# Fitting an antibody to the SWIB domain of SMARCD2

Let's begin with the surface our antibody covers: a patch of helices with exposed hydrophobic side chains, a loop rich in charges, and neighbouring strands. It belongs to the SWIB/MDM2 domain of human SMARCD2, a subunit of the SWI/SNF chromatin remodelling complex.

Here is the target: HQPPQYKLDPRLARLLGVHTQTRAAIMQALWLYIKHNQLQDGHEREYINCNRYFRQIFSCGRLRFSEIPMKLAGLLQH

And here is the starting Fv: VH: QVQLVQSGAEVKKPGASVKVSCKASGYIFEIHDINWMRQAPGQGLEWMGWIDPHNGKTKYADKFQGRVTFTLDTSISTAYMELSRLRSDDTAVYYCARADPLLGMALAYWGQGTLVTVSS VL: DVVMTQSPLSLPVTLGQPASISCRSSQSLVDSDGVSYLHWYLQKPGQSPQLLIYKASNRYSGVPDRFSGSGSGTDFTLKISRVEAEDVGVYYCMQNRHSPYTFGQGTKLEIK

In silico complex, binder last:
């Protein structure tokens, strides 16, 4: 019944301020980061315009929220 | 569980304003856009716009620009839609719904609807 | 504004038989990544709309696998492989690729 916990890539852990968490909690932390840093596109609401840190972590300048679960899988260790 | 609970039915006269509330629960309110739609009796759905609860940014459909205002009370996780200078063709059920960026901003959770009747 | 045209507008179906609903948009709903921003909703009698299919072909959580969506660009189809009594209601397609977001006129599915 307890969800598995994952160790975050060091860059992502530093950005979000957590080292180990459930996938759901990591996703929530990412969404809050996106909102607080105004990365969500003001027009195409499903898109994120990456800042410097997201570009380094996700290796792209722009991504959809729906791409995050797949890209996040490569940044987590079980 | 995600829920959106709207305020009760309203009867208004032409020229008045109406304010419909949409109380959200079961998630962090600021994370998801709230969209507003309406449905006239026996008719289809019509999108009115959205609001971002984090920063209050809005988008209104051009048809409603100047008559509709979306607002928030984040302390009680509530979104509001106010429609002014009402006319009889504004009679409709008004819905709030939460957009989900994981679903391409599709509307997975809807309020129960609020009937607004405008009659002289 | 993007016009969404559904056909048929009225769809009487025998229980257990397949049903198909067409939705056509006046402009392409595909963005640069090949994804079509077309969604399907069902409004059962007396209820709020509920999401069935998002992004043309993805079933929303809890939606039975007898529902499927297909199509891209401007032409989209919702199929029900075997209609059940609980499927009665009005089906809407909706696009959110272009502002303002727009819905089709609705297709009323009834058991005959």
């Amino acid at each position: 019944h307890q969800p598995p916990q994952y160790k975050l890539d060091p860059r992502l852990a530093r950005l979000l301020g957590v080292h180990t968490q459930t996938r759901a909690a990591i996703m929530q932390a990412l969404w809050l980061y996106i909102k607080h840093n105004q990365l969500q596109d003001g027009h195409e609401r499903e898109y994120i315009n990456c800042n410097r840190y997201f570009r380094q972590i996700f290796s792209c300048g722009r991504l959809r929220f729906s791409e995050i679960p797949m890209k996040l899988a490569g940044l987590l260790q079980h | 569980q995600v829920q959106l609970v709207q305020s009760g039915a309203e009867v208004k006269k032409p020229g008045a304003s109406v304010k419909v509330s949409c109380k959200a629960s079961g998630y962090i309110f600021e994370i998801h856009d709230i969209n507003w739609m309406r449905q006239a009796p026996g008719q289809g759905l019509e999108w009115m716009g959205w609001i971002d609860p984090h920063n209050g940014k809005t988008k209104y459909a051009d048809k409603f620009q100047g008559r509709v205002t979306f607002t928030l009370d984040t302390s009680i996780s509530t979104a509001y839609m106010e429609l002014s200078r009402l006319r009889s063709d504004d009679t409709a059920v008004y819905y709030c719904a939460r957009a989900d960026p994981l679903l391409g901003m599709a509307l997975a959770y809807w309020g129960q609807g609020t009937l607004v009747t405008v009659s002289s | 504004d993007v016009v969404m045209t559904q056909s048929p507008l009225s769809l009487p179906v025998t229980l257990g038989q397949p049903a198909s609903i067409s939705c056509r948009s006046s402009q392409s709903l595909v963005d640069s990544d090949g994804v079509s921003y077309l969604h399907w909703y069902l409004q059962k009698p007396g209820q709020s709309p509920q999401l069935l299919i998002y992004k043309a072909s993805n079933r929303y959580s809890g939606v039975p696998d007898r529902f499927s969506g297909s199509g891209s660009g401007t032409d989209f189809t919702l199929k029900i492989s075997r209609v059940e009594a609980e499927d009665v209601g009005v089906y809407y397609c909706m696009q959110n690729r272009h502002s303002p977001y727009t819905f089709g006129q609705g297709t009323k599915l009834e058991i005959k």

The structures are predicted, and every change in binding is computed from them rather than measured. HC and LC mark the antibody's heavy and light chains, each numbered sequentially; residues without either label belong to the target. We compare each mutant with the baseline, the best design so far.

## 1. HC positions 32 and 105

We change HC histidine 32 to phenylalanine and HC methionine 105 to phenylalanine. The histidine rests against Trp31, the methionine against Arg45 and Glu46.

The predicted call: far worse. HC Phe32 only grazes Trp31, while HC Phe105 keeps the methionine's partners and adds Phe65. LC Tyr37 loses its hydrogen bond to Glu46. A rigid ring may fit less well than flexible methionine, but either substitution could be responsible.

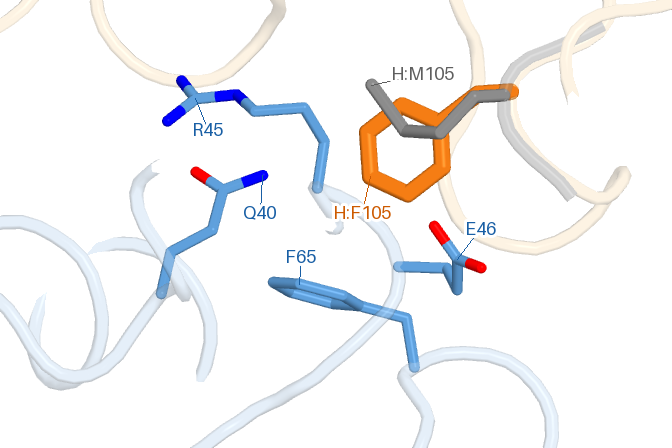
HC methionine 105 to phenylalanine, with the old side chain gray, the new one orange, and target residues Gln40, Arg45, Glu46 and Phe65 blue. Here and below, any dashes link polar atoms that lie close in one sampled model; the text counts only contacts that most of the models share.

## 2. HC position 50

Now take HC tryptophan 50 to tyrosine. The tryptophan lies against Arg45.

This substitution is a predicted loss for binding. Tyrosine still meets Arg45, but despite new LC contacts elsewhere, LC Arg97 loses its salt bridge to Glu44, and HC Ile31 its backbone hydrogen bond to Lys35. Perhaps the smaller ring lets the interface settle differently.

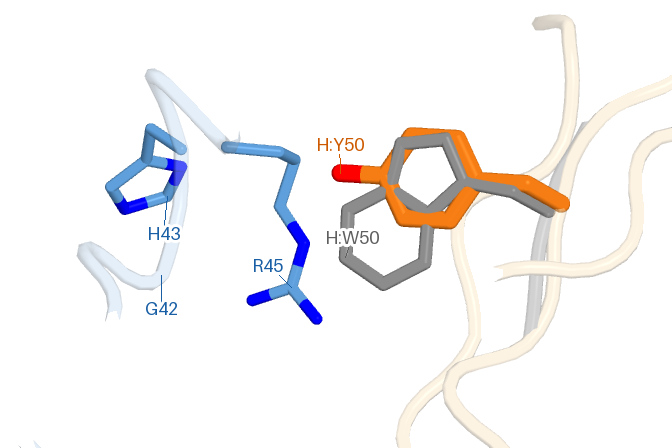
HC tryptophan 50 to tyrosine, beside target Gly42, His43 and Arg45.

## 3. HC positions 100 and 101

We pair HC aspartate 100 to asparagine with HC proline 101 to isoleucine. The aspartate just brushes Trp31; the proline sits on Trp31 and Phe65.

Given these substitutions, the mutant is expected to roughly equal the baseline, so we leave them behind. HC Ile101 covers the same aromatic rings, and HC Asn100 has no lasting partner. This suggests that another aliphatic side chain can stand in for proline.

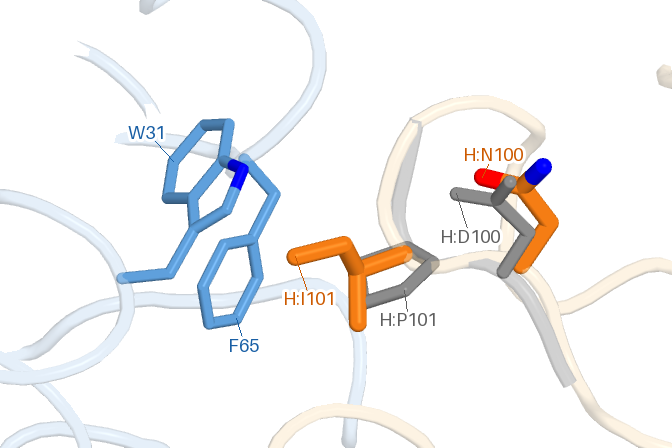
HC proline 101 to isoleucine and HC aspartate 100 to asparagine, with target Trp31 and Phe65.

## 4. LC position 37

Consider LC tyrosine 37 to phenylalanine. The tyrosine leans on Glu46 and hydrogen-bonds to it.

The computed call: no real difference, and the baseline stays. The ring contact survives without the hydrogen bond, and LC Asp31 gains a salt bridge to Arg64. The hydroxyl may contribute little, or its loss may be offset.

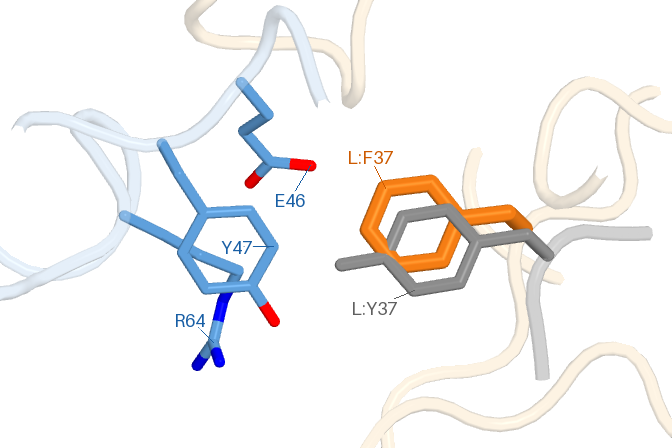
LC tyrosine 37 to phenylalanine, near target Glu46, Tyr47 and Arg64.

## 5. HC position 54

Next is HC histidine 54 to serine. The histidine touches Lys35 and His36 and hydrogen-bonds to the Lys35 backbone.

This is a predicted gain for binding, and it becomes our baseline. Serine keeps only the contact with Lys35, while LC Asp31 forms a salt bridge to Arg64. The local contacts don't explain the improvement.

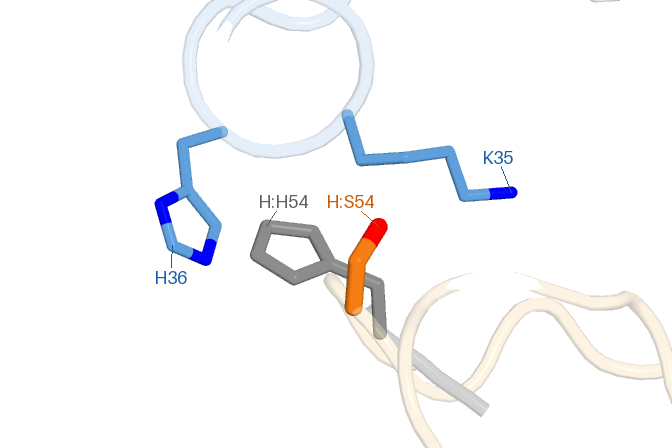
HC histidine 54 to serine, beside target Lys35 and His36.

## 6. HC position 57

We turn to HC lysine 57 to tyrosine. The lysine lies against Gly42 in the target's loop.

Given this substitution, we expect binding to match the baseline, and we keep lysine. Tyrosine hydrogen-bonds to Gln38, but some contacts with Glu46 and Arg64 disappear elsewhere, plausibly cancelling any benefit.

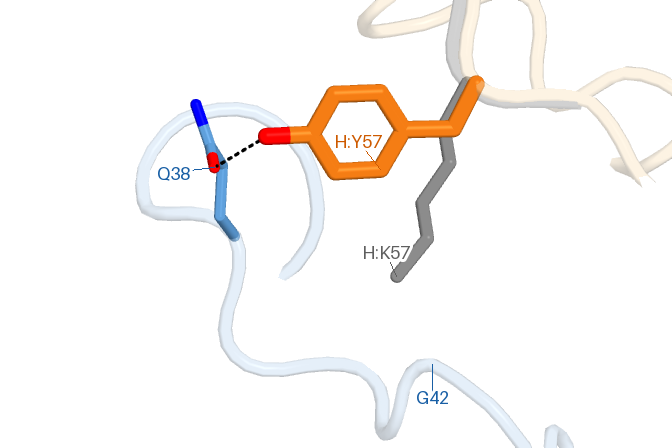
HC lysine 57 to tyrosine, with target Gln38 and Gly42.

## 7. HC positions 50 and 101

Here we combine HC tryptophan 50 to aspartate with HC proline 101 to tryptophan. The original tryptophan touches Arg45; the proline touches Trp31 and Phe65.

The modelled call: far worse. The antibody can't be placed reliably, so we have no new contacts to read. Removing a large ring at one site and inserting one at another may leave both a gap and a clash.

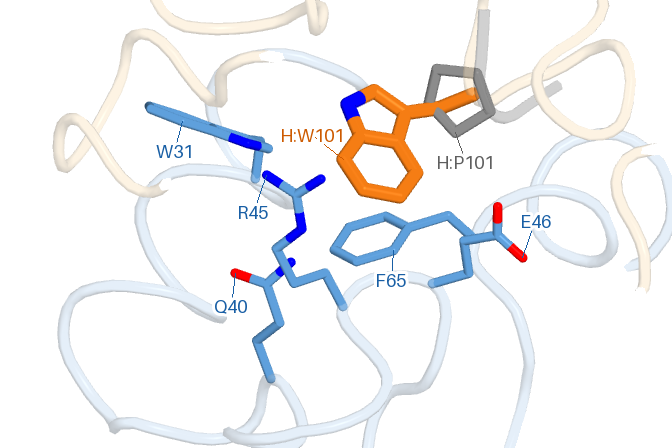
HC proline 101 to tryptophan, with the old binder overlaid on the new pose, near target Trp31, Arg45, Glu46 and Phe65.

## 8. HC position 55 and LC position 97

Now try HC asparagine 55 to leucine with LC arginine 97 to histidine. The asparagine hardly reaches Gln38, and the arginine forms a salt bridge with Glu44.

The pair is probably a loss for predicted binding. HC Leu55 settles against Gln38, but LC His97 finds no stable partner. Histidine is shorter than arginine and mostly uncharged, so the missing salt bridge is a reasonable suspect.

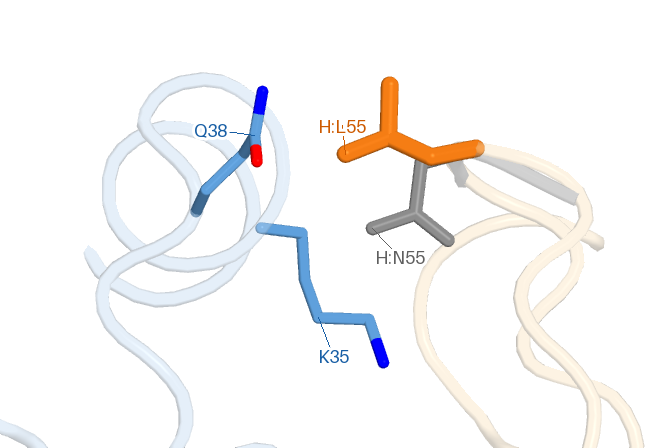
HC asparagine 55 to leucine, beside target Lys35 and Gln38.

## 9. LC positions 35 and 36

We change LC valine 35 to isoleucine and LC serine 36 to asparagine. Neither original residue touches the target consistently.

Given both, the mutant is expected to edge past the baseline, and we carry them forward. LC Ile35 now reaches Arg64, LC Asn36 stays unengaged, and LC Asp31 loses its salt bridge to Arg64. Isoleucine's extra carbon may supply useful packing, though we can't separate the substitutions.

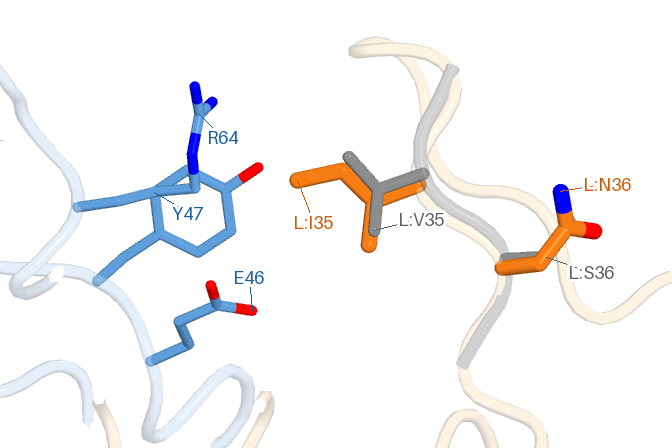
LC valine 35 to isoleucine and LC serine 36 to asparagine, near target Glu46, Tyr47 and Arg64.

## 10. HC positions 31 and 100

Take HC isoleucine 31 to leucine with HC aspartate 100 to threonine. The isoleucine rests on Trp31 and Leu32; the aspartate skims Trp31.

The predicted call: worse. HC Leu31 keeps the same partners, and HC Thr100 makes no lasting contact. Some neighbours gain contacts, but HC Ile28 leaves Leu32 and HC Pro101 leaves Trp31. Either substitution could be disturbing the fit along this helix.

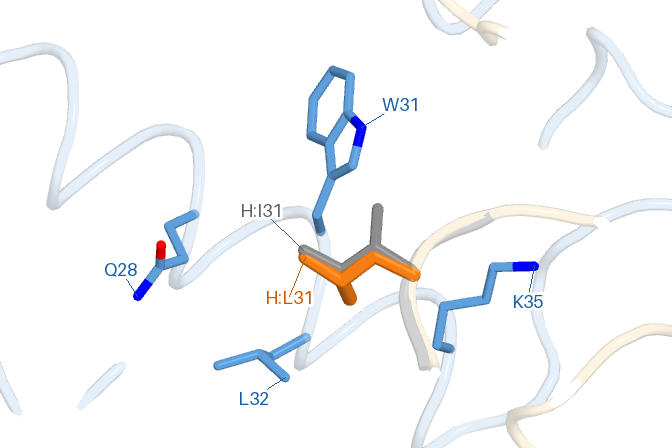
HC isoleucine 31 to leucine, with target Gln28, Trp31, Leu32 and Lys35.

## 11. HC position 33 and LC position 55

Next come HC aspartate 33 to tryptophan and LC lysine 55 to histidine. The aspartate forms salt bridges with Lys35 and Arg45, the lysine with Glu46.

Together they are a large predicted loss for binding. No trustworthy arrangement of the complex emerges. Both substitutions remove a charge that complements the target, which is the likely problem, and tryptophan's bulk may add to it.

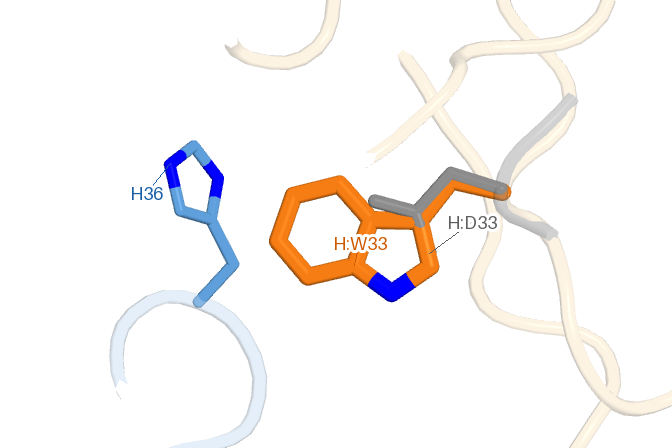
HC aspartate 33 to tryptophan, with the old binder overlaid on the new pose, near target His36.

## 12. HC position 101

Consider HC proline 101 to valine. The proline, remember, sits on Trp31 and Phe65.

Given valine, the mutant is expected to surpass the baseline slightly, so we adopt it. The partners are unchanged. A compact, branched side chain may fit these rings a little more snugly, which is compatible with the paired results for isoleucine and tryptophan.

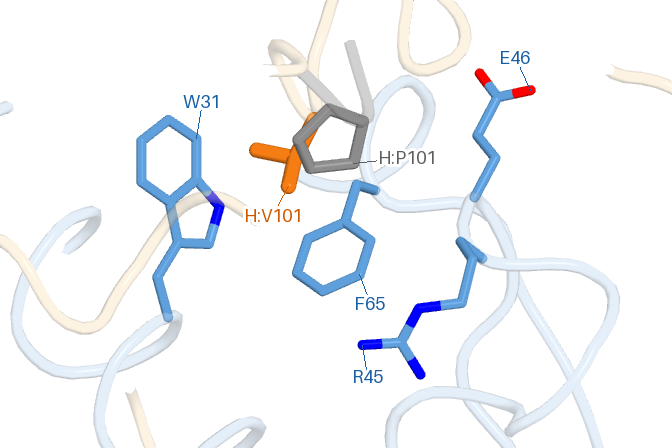
HC proline 101 to valine, among target Trp31, Arg45, Glu46 and Phe65.

## 13. HC position 50 and LC position 33

We pair HC tryptophan 50 to arginine with LC aspartate 33 to phenylalanine. The tryptophan contacts Arg45; the aspartate hydrogen-bonds to Tyr47 and forms a salt bridge with Arg64.

The computed call: about the same, so neither is kept. HC Arg50 lies against Arg45, despite their like charges, and hydrogen-bonds to the Gly42 backbone. LC Phe33 rests on Tyr47 and Arg64. These contacts may compensate for the poorer electrostatics.

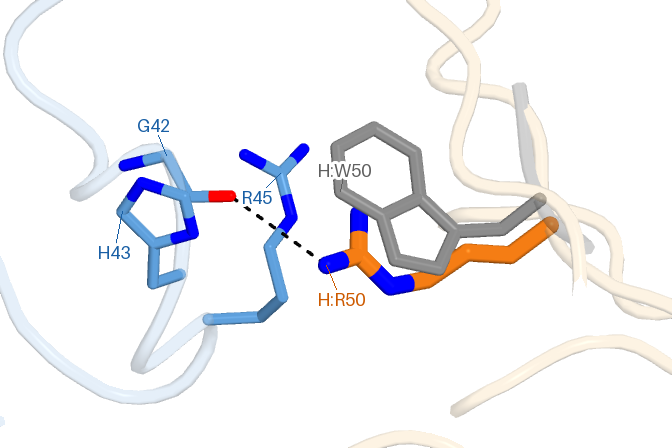
HC tryptophan 50 to arginine, beside target Gly42, His43 and Arg45.

## 14. HC position 54

Now we change HC serine 54 to histidine, restoring the starting residue. The serine touches Lys35.

The reversal is predicted to be binding-neutral, and serine stays. Histidine regains His36 and its hydrogen bond to the Lys35 backbone. Serine's earlier advantage may therefore depend on the surrounding sequence.

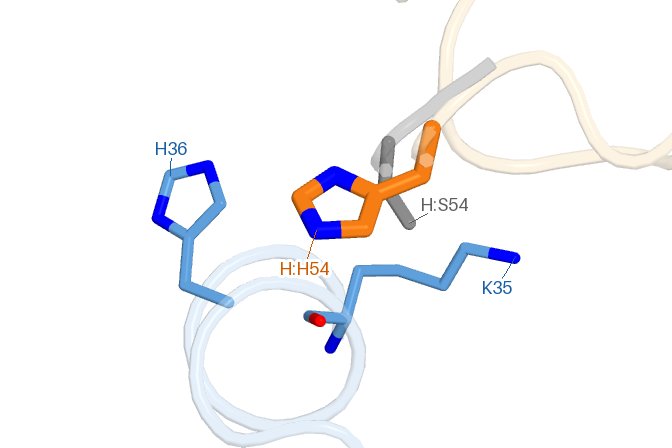
HC serine 54 to histidine, with target Lys35 and His36.

## What this surface asks of a binder

Our best design is mutant 12: VH: QVQLVQSGAEVKKPGASVKVSCKASGYIFEIHDINWMRQAPGQGLEWMGWIDPSNGKTKYADKFQGRVTFTLDTSISTAYMELSRLRSDDTAVYYCARADVLLGMALAYWGQGTLVTVSS VL: DVVMTQSPLSLPVTLGQPASISCRSSQSLVDSDGINYLHWYLQKPGQSPQLLIYKASNRYSGVPDRFSGSGSGTDFTLKISRVEAEDVGVYYCMQNRHSPYTFGQGTKLEIK

It carries HC histidine 54 to serine, HC proline 101 to valine, LC valine 35 to isoleucine and LC serine 36 to asparagine. Its interface is modelled with confidence, and it is predicted to bind far better than the starting antibody.

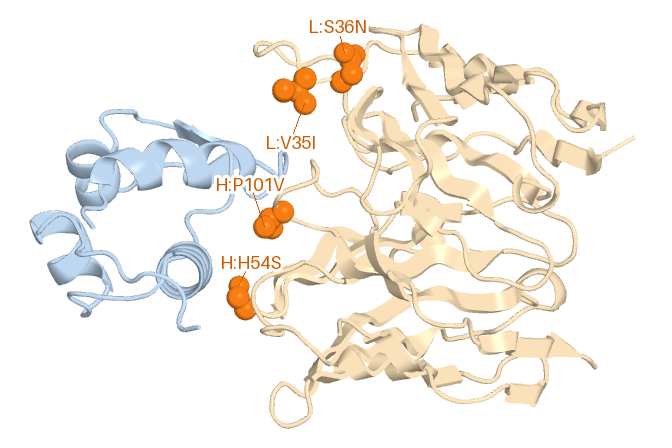
The whole final complex, with the target pale blue, the binder pale orange, and side chains that differ from the start as orange spheres.

So what do the predictions favor? Over Trp31, Leu32 and Phe65, they favor aliphatic side chains: HC Ile28, HC Ile31, HC Val101 and HC Leu102. At the target's charges, they favor opposite ones: HC Asp33 and HC Asp52 toward the Lys35 and Arg45 patch, LC Lys55 toward Glu46, and probably LC Arg97 toward Glu44. HC Trp50 and HC Met105 supply packing around Arg45, as LC Ile35 does at Arg64.

The hydrogen bonds from HC position 54 and LC position 37 appear dispensable, and a small serine suffices at the former. The predictions argue against tyrosine at HC position 50 and, on the evidence of paired substitutions, against crowding the centre with new aromatic rings or stripping the charges that face the target's loop.